Student: The target is a dual specificity protein phosphatase family protein from Acidobacteriota.

Its sequence is: MTWVTGRIAVGGGIWTAENMAAVARSGITHIIDMQIEFDDTELSRPHAIEVLWNPIDDDFQPKPPEIFERGVEFATEALSQEGTKLFIHCAAGVHRAPMMTLAVLCSTGWTTDAARDLIEKERPVVDFADVYLRSVERFLDQQVRAGK

The starting minibinder, 93 residues long, is: GLIEIVLRVKESPEEVEKVFEKILEKLKEYSLEVLERSNSINYIFKKGGNYIVVITKYRESKNPNILYVQGDEEDKEDVDIVLEILREYFEID

Predicted starting complex, target first:
Amino acid sequence: MTWVTGRIAVGGGIWTAENMAAVARSGITHIIDMQIEFDDTELSRPHAIEVLWNPIDDDFQPKPPEIFERGVEFATEALSQEGTKLFIHCAAGVHRAPMMTLAVLCSTGWTTDAARDLIEKERPVVDFADVYLRSVERFLDQQVRAGK
Amino acid sequence: GLIEIVLRVKESPEEVEKVFEKILEKLKEYSLEVLERSNSINYIFKKGGNYIVVITKYRESKNPNILYVQGDEEDKEDVDIVLEILREYFEID
């Protein structure tokens, strides 16, 4: 798990109750789970952690804007509350979670270049696939046209 | 806390799978569950039915020769045993 800001972390999967307990002890209150492989909801119950299961396959295909809309809406709601911290994850924290984190940071006012540089600096294993970057850009363009 | 380790391997995918079979032969208390997707594979080492180490490998990525190893500090002895065996069979950074 890697903090990219004071309130947003990026990482790999939460597979066990012990994993979720460690996430809770880190101060995480909200999770975006990008894994089609595993839904964290059951593991989160003992910790009062809110989970958005936002599943996609890591198949290097274009991702629809709806995935980013759900994630950004959840993140915006979470971060509007005082003392909340958000964890965005997939299986390894390499492709899907960094893609979603880019969309979240840009929605909070980061330029695409600055957000990408921050994520890559803090978490060097990150690999922004071109098709995923284009999917984020398509979502952001759609938000600008809608006045968001 | 969470454990995340990145291992670079020189071996082919077929050679990597053979090593996992040898790990299971050496560590009879462990079992392996494999979750296979279009571009990723999760190798889940279990002890007594509990997940202890999850290893993710990608087929198509910038870094296809990387194993992403995940565990928890509460399972550190088991994580270290698996890593020690991995280091015996792979060249690791």

What is the site like?

Tutor: It is mostly loops. The target offers nonpolar surface at Trp15, Ala92, Val94 and Val125, among charged residues such as Glu37, Asp58, Arg123 and Asp127. The binder meets it with beta strands and adjoining loops. All structures and outcomes here are predicted by computation, not measured in a laboratory.

Student: What does V6F/R37S do in the first round?

Tutor: It gives a predicted gain and becomes the working design, the base for further mutations. Binder Val6 hardly reaches target Val125, whereas the larger Phe6 rests against both Val125 and Arg123. In a binder loop, Ser37 only brushes target Glu37, where Arg37 had packed. Better filling by the ring is plausible, but the two mutations cannot be credited separately.

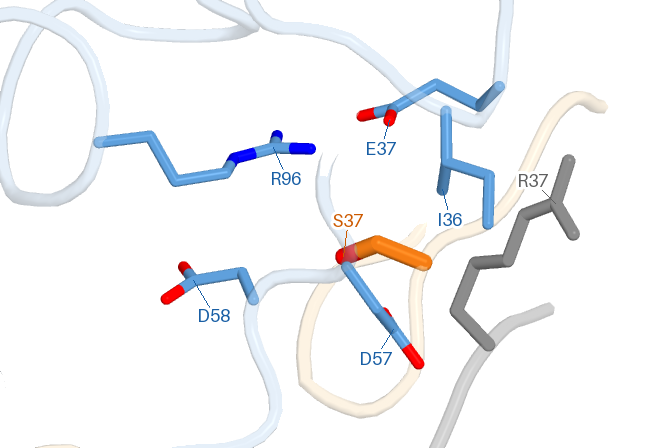
R37S near target Glu37, Asp57, Asp58 and Arg96, with the old side chain gray, the new one orange and target residues blue. Throughout, dashed lines are the polar contacts of just the one model drawn; the text counts only contacts that most of the models share.

Student: What about L2R/N39V/N50R/D72E?

Tutor: It scores level with the working design, which stays. In a shifted pose, binder Arg2 hydrogen-bonds to the target's Gly13 backbone, but Val39 lacks the bonds Asn39 makes to target Asp58. Binder position 72 trades a salt bridge with target Arg25 for a hydrogen bond to Asn19, and position 50 stays against target Glu18. These exchanges may cancel.

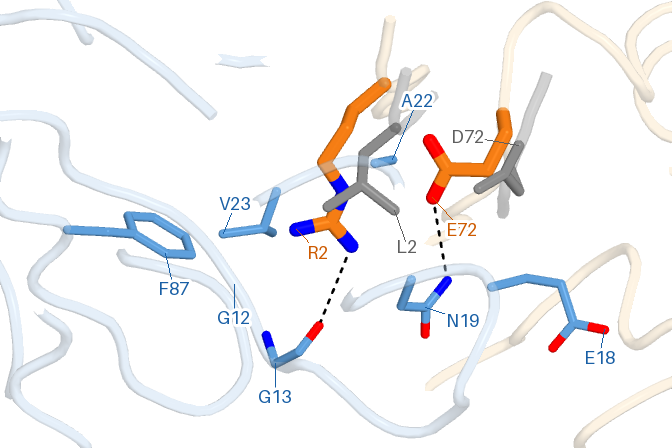
L2R and D72E beside target Gly13, Asn19, Ala22 and Val23.

Student: And E4N/F6A/E36D/I44V?

Tutor: That is a large predicted loss. In the working design, Glu4 forms a salt bridge with target Arg123 and a hydrogen bond to the Met1 backbone, while binder Phe6 and Ile44 cover target Val125 and Trp15. Binder Glu36 is peripheral. The mutant has no reliable pose, so blaming the lost charge or the smaller side chains is only inference.

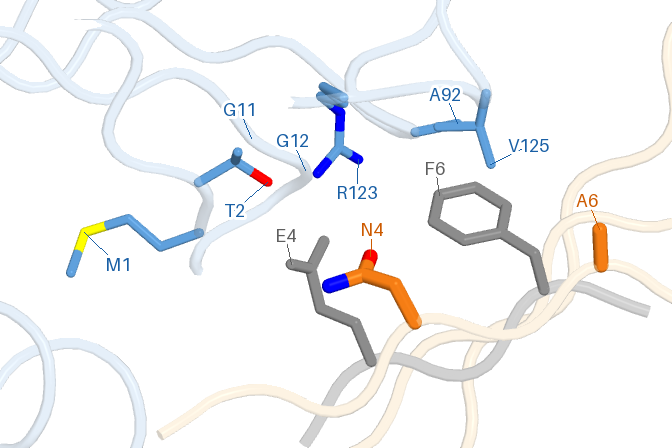
E4N and F6A with target Met1, Arg123 and Val125.

Student: How does G49E/Y51I/Y58L/G71A fare?

Tutor: It scores above the working design, and all four mutations carry forward. On the binder's fourth strand, Leu58 keeps tyrosine's contacts with target Ala92 and Val94 but drops His95, while Ile51 keeps target Thr16 and drops Trp15. Binder Glu49 and Ala71 make little or no contact. A compact aliphatic residue may suit the Ala92 and Val94 patch, though this round does not isolate it.

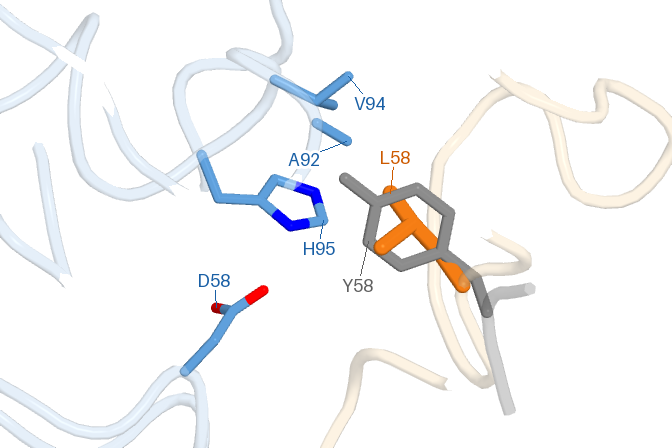
Y58L beside target Ala92, Val94 and His95.

Student: What happens with N39F/L58M/Q70E/A71M?

Tutor: It is expected to hurt badly. Binder Glu70 loses the hydrogen bond from Gln70 to the target's Gly13 backbone, perhaps because a carboxylate cannot donate one as an amide does. Binder Met58 holds target Val94 but not Ala92. Binder Phe39 lies along target Asp58 to Phe60, and Met71 finds no lasting partner. The blame may be shared.

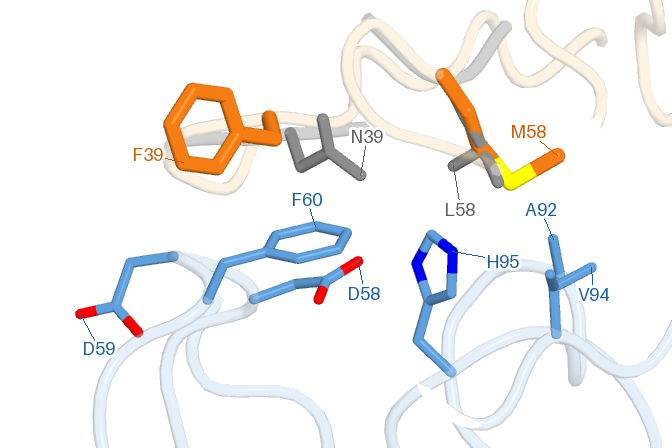
N39F and L58M with target Asp58, Phe60, Ala92 and Val94.

Student: What of G1W/E4L/S40L/E60Y?

Tutor: It scores below the working design, and the pose moves. Binder Leu4 cannot make glutamate's polar links to target Met1 and Arg123, and Leu40 replaces a hydrogen bond to target Glu37 with simple packing. The binder's new rings offer little in return: Trp1 has no stable contact, and Tyr60 only grazes target Phe60, where Glu60 had packed.

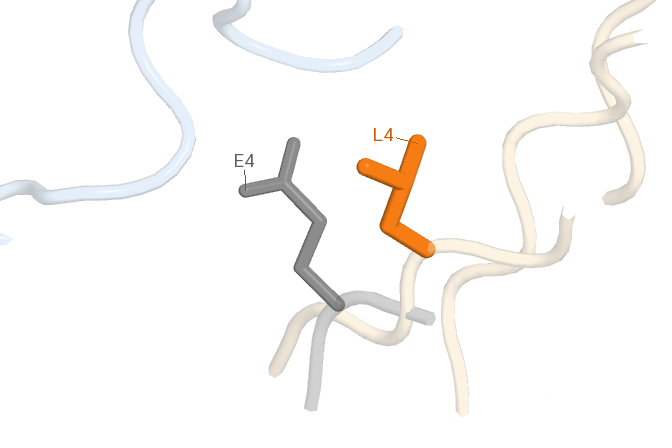
E4L, with the old binder laid onto the new pose and no target residue close enough to draw.

Student: What does S61Q do?

Tutor: The prediction is essentially unchanged, so Ser61 stays. Either side chain in this binder loop only skims target His95 and Asp127, and the extra length finds no new partner.

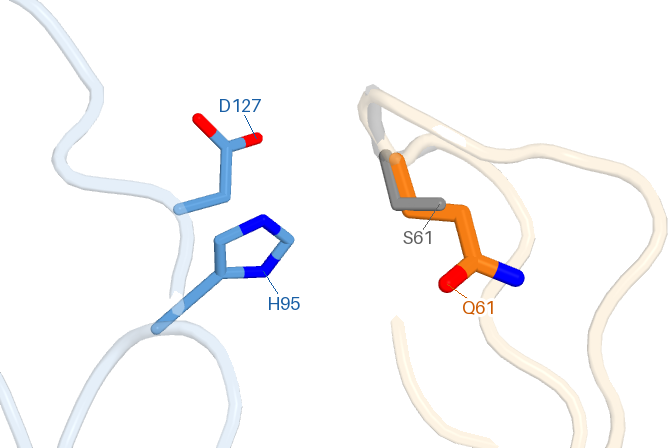
S61Q near target His95 and Asp127.

Student: And N39Y?

Tutor: It scores about the same and is not kept. Binder Asn39 hydrogen-bonds to target Asp58 and touches Phe60. Tyrosine bonds to Asp58 backbone to backbone and leans on target Asp59 instead, apparently an even trade.

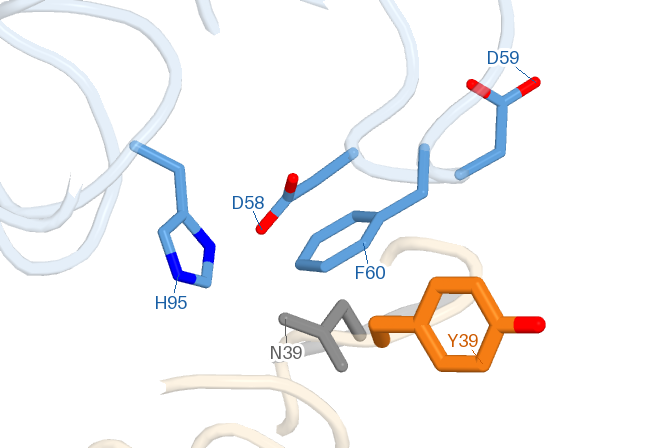
N39Y beside target Asp58, Asp59 and Phe60.

Student: How about L35N/E60M?

Tutor: Neither gain nor loss is predicted, and the working design stands. Binder Asn35 gives up most of leucine's contact with target Trp15 and Phe38, while Met60 sits against target Phe60 as glutamate does. The contacts do not explain why the lost packing costs so little.

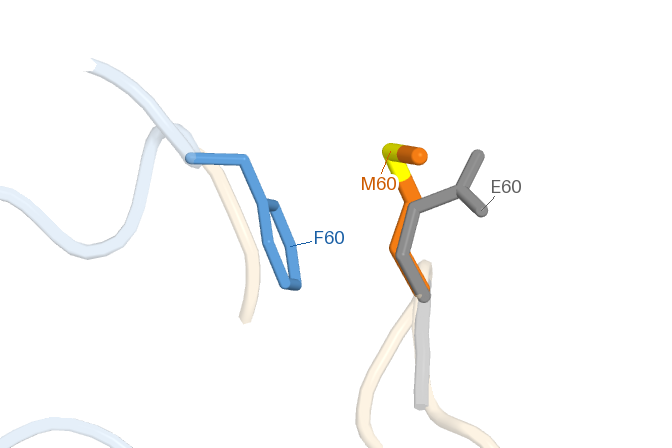
E60M next to target Phe60.

Student: What comes of S40H/Q70Y?

Tutor: A predicted loss. Binder His40 exchanges serine's hydrogen bond to target Glu37 for packing against Asp58 and Ala91. Binder Tyr70 still touches target Gly12, but bonds to the backbone of Ala92 instead of Gly13. One or both rings may fit less well than the smaller polar groups.

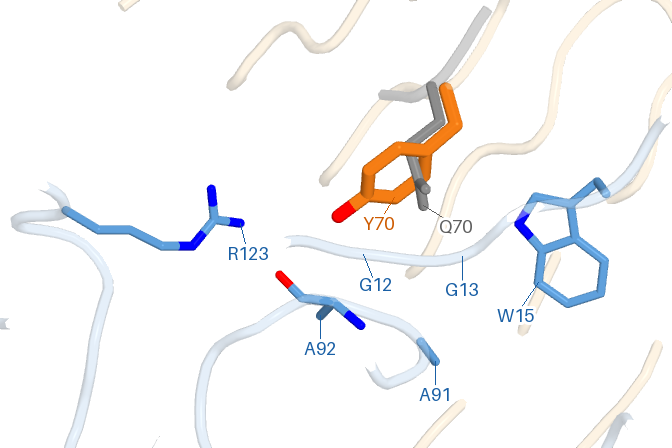
Q70Y among target Gly12, Gly13, Trp15 and Ala92.

Student: What about N42F?

Tutor: It is expected to help and joins the working design. On the binder's third strand, Asn42 touches only target Trp15, whereas Phe42 also reaches Glu37 and Ala91. Nearby, binder Ser37 replaces Ser40 as a hydrogen-bond partner of target Glu37. This single mutation earns the credit, probably because a broad ring covers more of the surface beside the tryptophan.

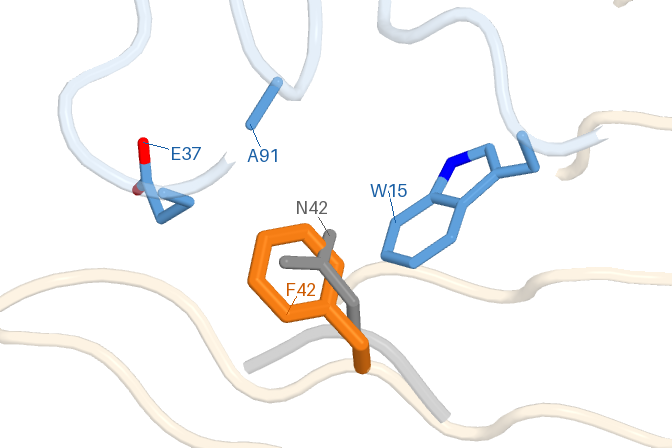
N42F with target Trp15, Glu37 and Ala91.

Student: And F42S/S61H?

Tutor: It scores far below the working design. Binder Ser42 retains only target Trp15, and binder Ile44 loses its contact with that ring. Binder His61 gains packing against target Val94 and Val125 and a bond to the Val125 backbone. Given the previous round, removing phenylalanine is a likely cause, though histidine may contribute.

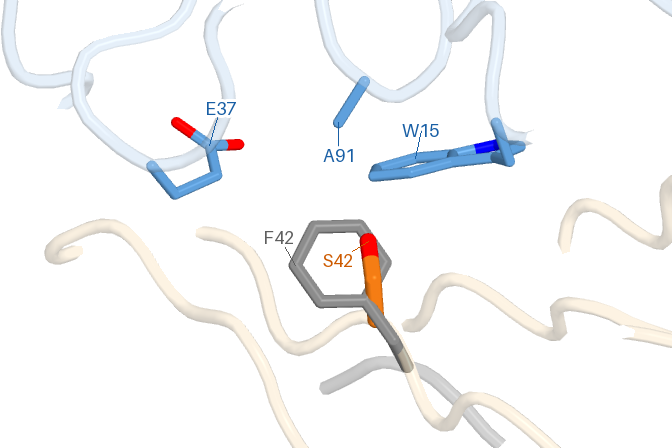
F42S with target Trp15, Glu37 and Ala91.

Student: How does E4D/L58A turn out?

Tutor: The predicted loss is large. Binder Asp4 keeps the charge and the bond to the target's Met1 backbone, yet loses the Arg123 salt bridge. Binder Ala58 no longer reaches target Ala92 or Val94. Both side chains are shorter, so reach may matter at either position.

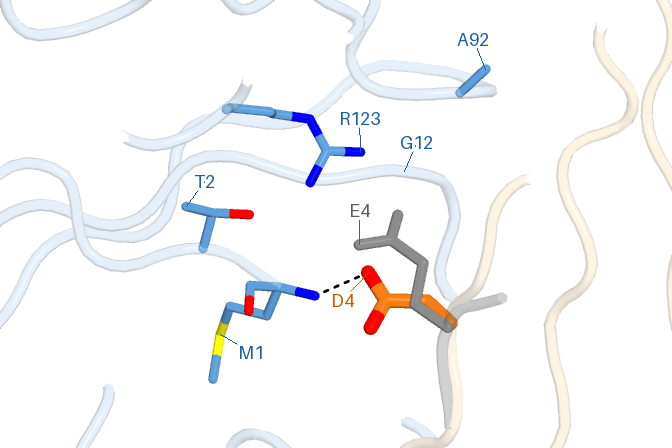
E4D near target Met1 and Arg123.

Student: What does Q70N change?

Tutor: It scores on a par with the working design, which keeps Gln70. The shorter amide loses packing against target Gly12 and the bond to the Gly13 backbone. That bond therefore looks dispensable, and its loss alone is unlikely to explain the rounds containing Q70E or Q70Y. Charge, bulk or the accompanying mutations are better candidates.

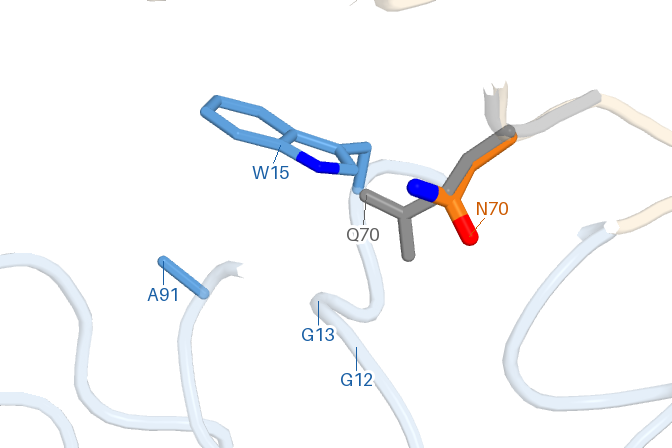
Q70N beside target Gly12 and Gly13.

Student: What about E4F/F6Q/S37N/K62R?

Tutor: This set is expected to hurt greatly. Binder Phe4 loses the polar links to target Met1 and Arg123. Binder Arg62 keeps target Asp127 but lacks lysine's bond to the Val126 backbone. Binder Gln6 still touches target Val125, and Asn37 still bonds to target Glu37. Losing Glu4 fits earlier rounds, but again it is not isolated.

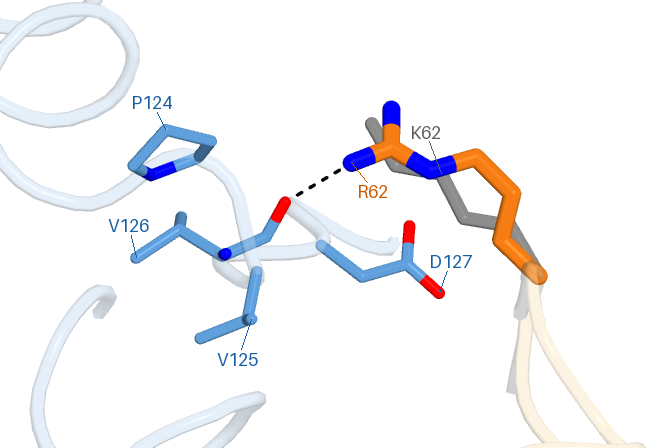
K62R near target Val125, Val126 and Asp127.

Student: And S40P/L58K?

Tutor: It brings a large predicted loss, with a shifted pose. Binder Lys58 leaves target Ala92 and Val94, a nonpolar patch that probably suits a charge poorly. Binder Pro40, like serine, scarcely meets the target, but it may distort its strand: neighboring Ser37 and Asn39 lose hydrogen bonds to target Glu37 and Asp58.

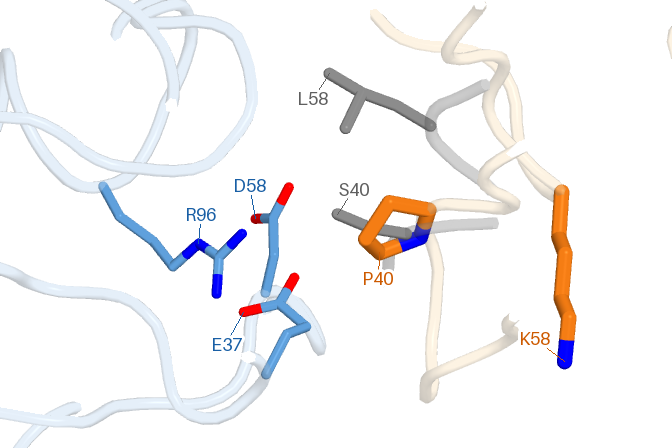
L58K and S40P with target Glu37, Asp58 and Arg96, the old binder laid onto the new pose.

Student: How does E4P/S40A do?

Tutor: It also scores far below the working design. Binder Pro4 merely brushes target Met1 and has no salt bridge to Arg123. Proline also lacks the backbone NH used in strand pairing. Binder Ala40 gives up only faint contacts, so position 4 is the likelier cause.

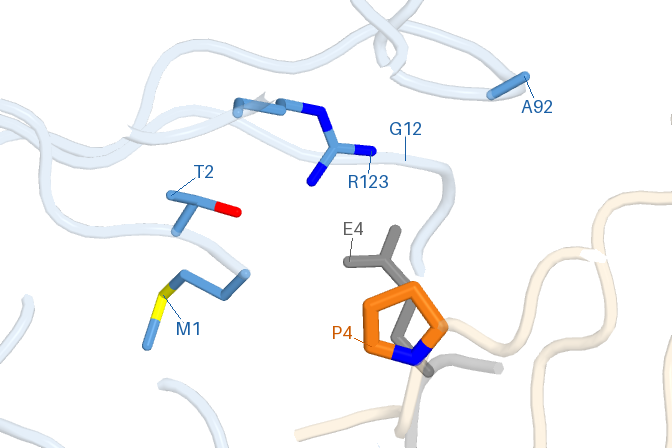
E4P near target Met1 and Arg123.

Student: Which design is best overall?

Tutor: The one carrying V6F/R37S/N42F/G49E/Y51I/Y58L/G71A. It scores far above the start, and its interface is predicted with confidence.

Its sequence is: GLIEIFLRVKESPEEVEKVFEKILEKLKEYSLEVLESSNSIFYIFKKGENIIVVITKLRESKNPNILYVQADEEDKEDVDIVLEILREYFEID

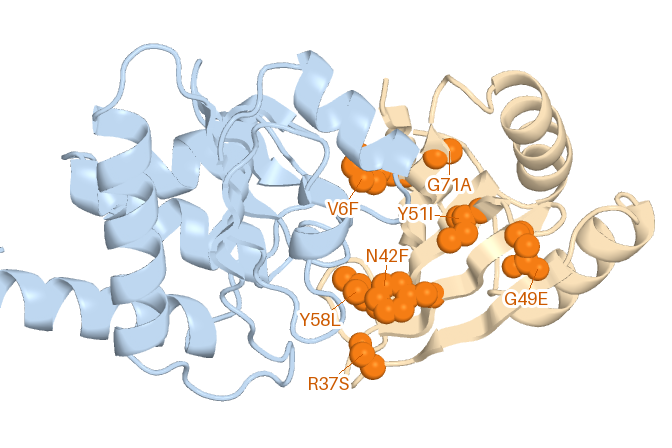
The whole final complex, with the target pale blue, the binder pale orange and side chains that differ from the start as orange spheres.

Student: So what does this target want from a binder?

Tutor: The predictions favor nonpolar side chains on the binder's strands, flanked by polar links. The clearest case is an aromatic ring at binder position 42, against target Trp15, Glu37 and Ala91. Support for the other main positions comes from combined mutations: Phe6 against target Val125, Leu58 on target Ala92 and Val94, and Glu4, long enough to link target Met1 and Arg123. Binder Lys62 adds hydrogen bonds to target Val126 and Asp127, though its own worth is untested.

The predictions disfavor designs that replace Glu4, shrink Phe42 to serine, or swap Leu58 for alanine, methionine or lysine. Proline in the contacting strands also appears only in losing designs. Binder position 70 accepts either neutral amide, with glutamate and tyrosine more doubtful, while positions 35, 39, 60 and 61 tolerate some change without a predicted gain.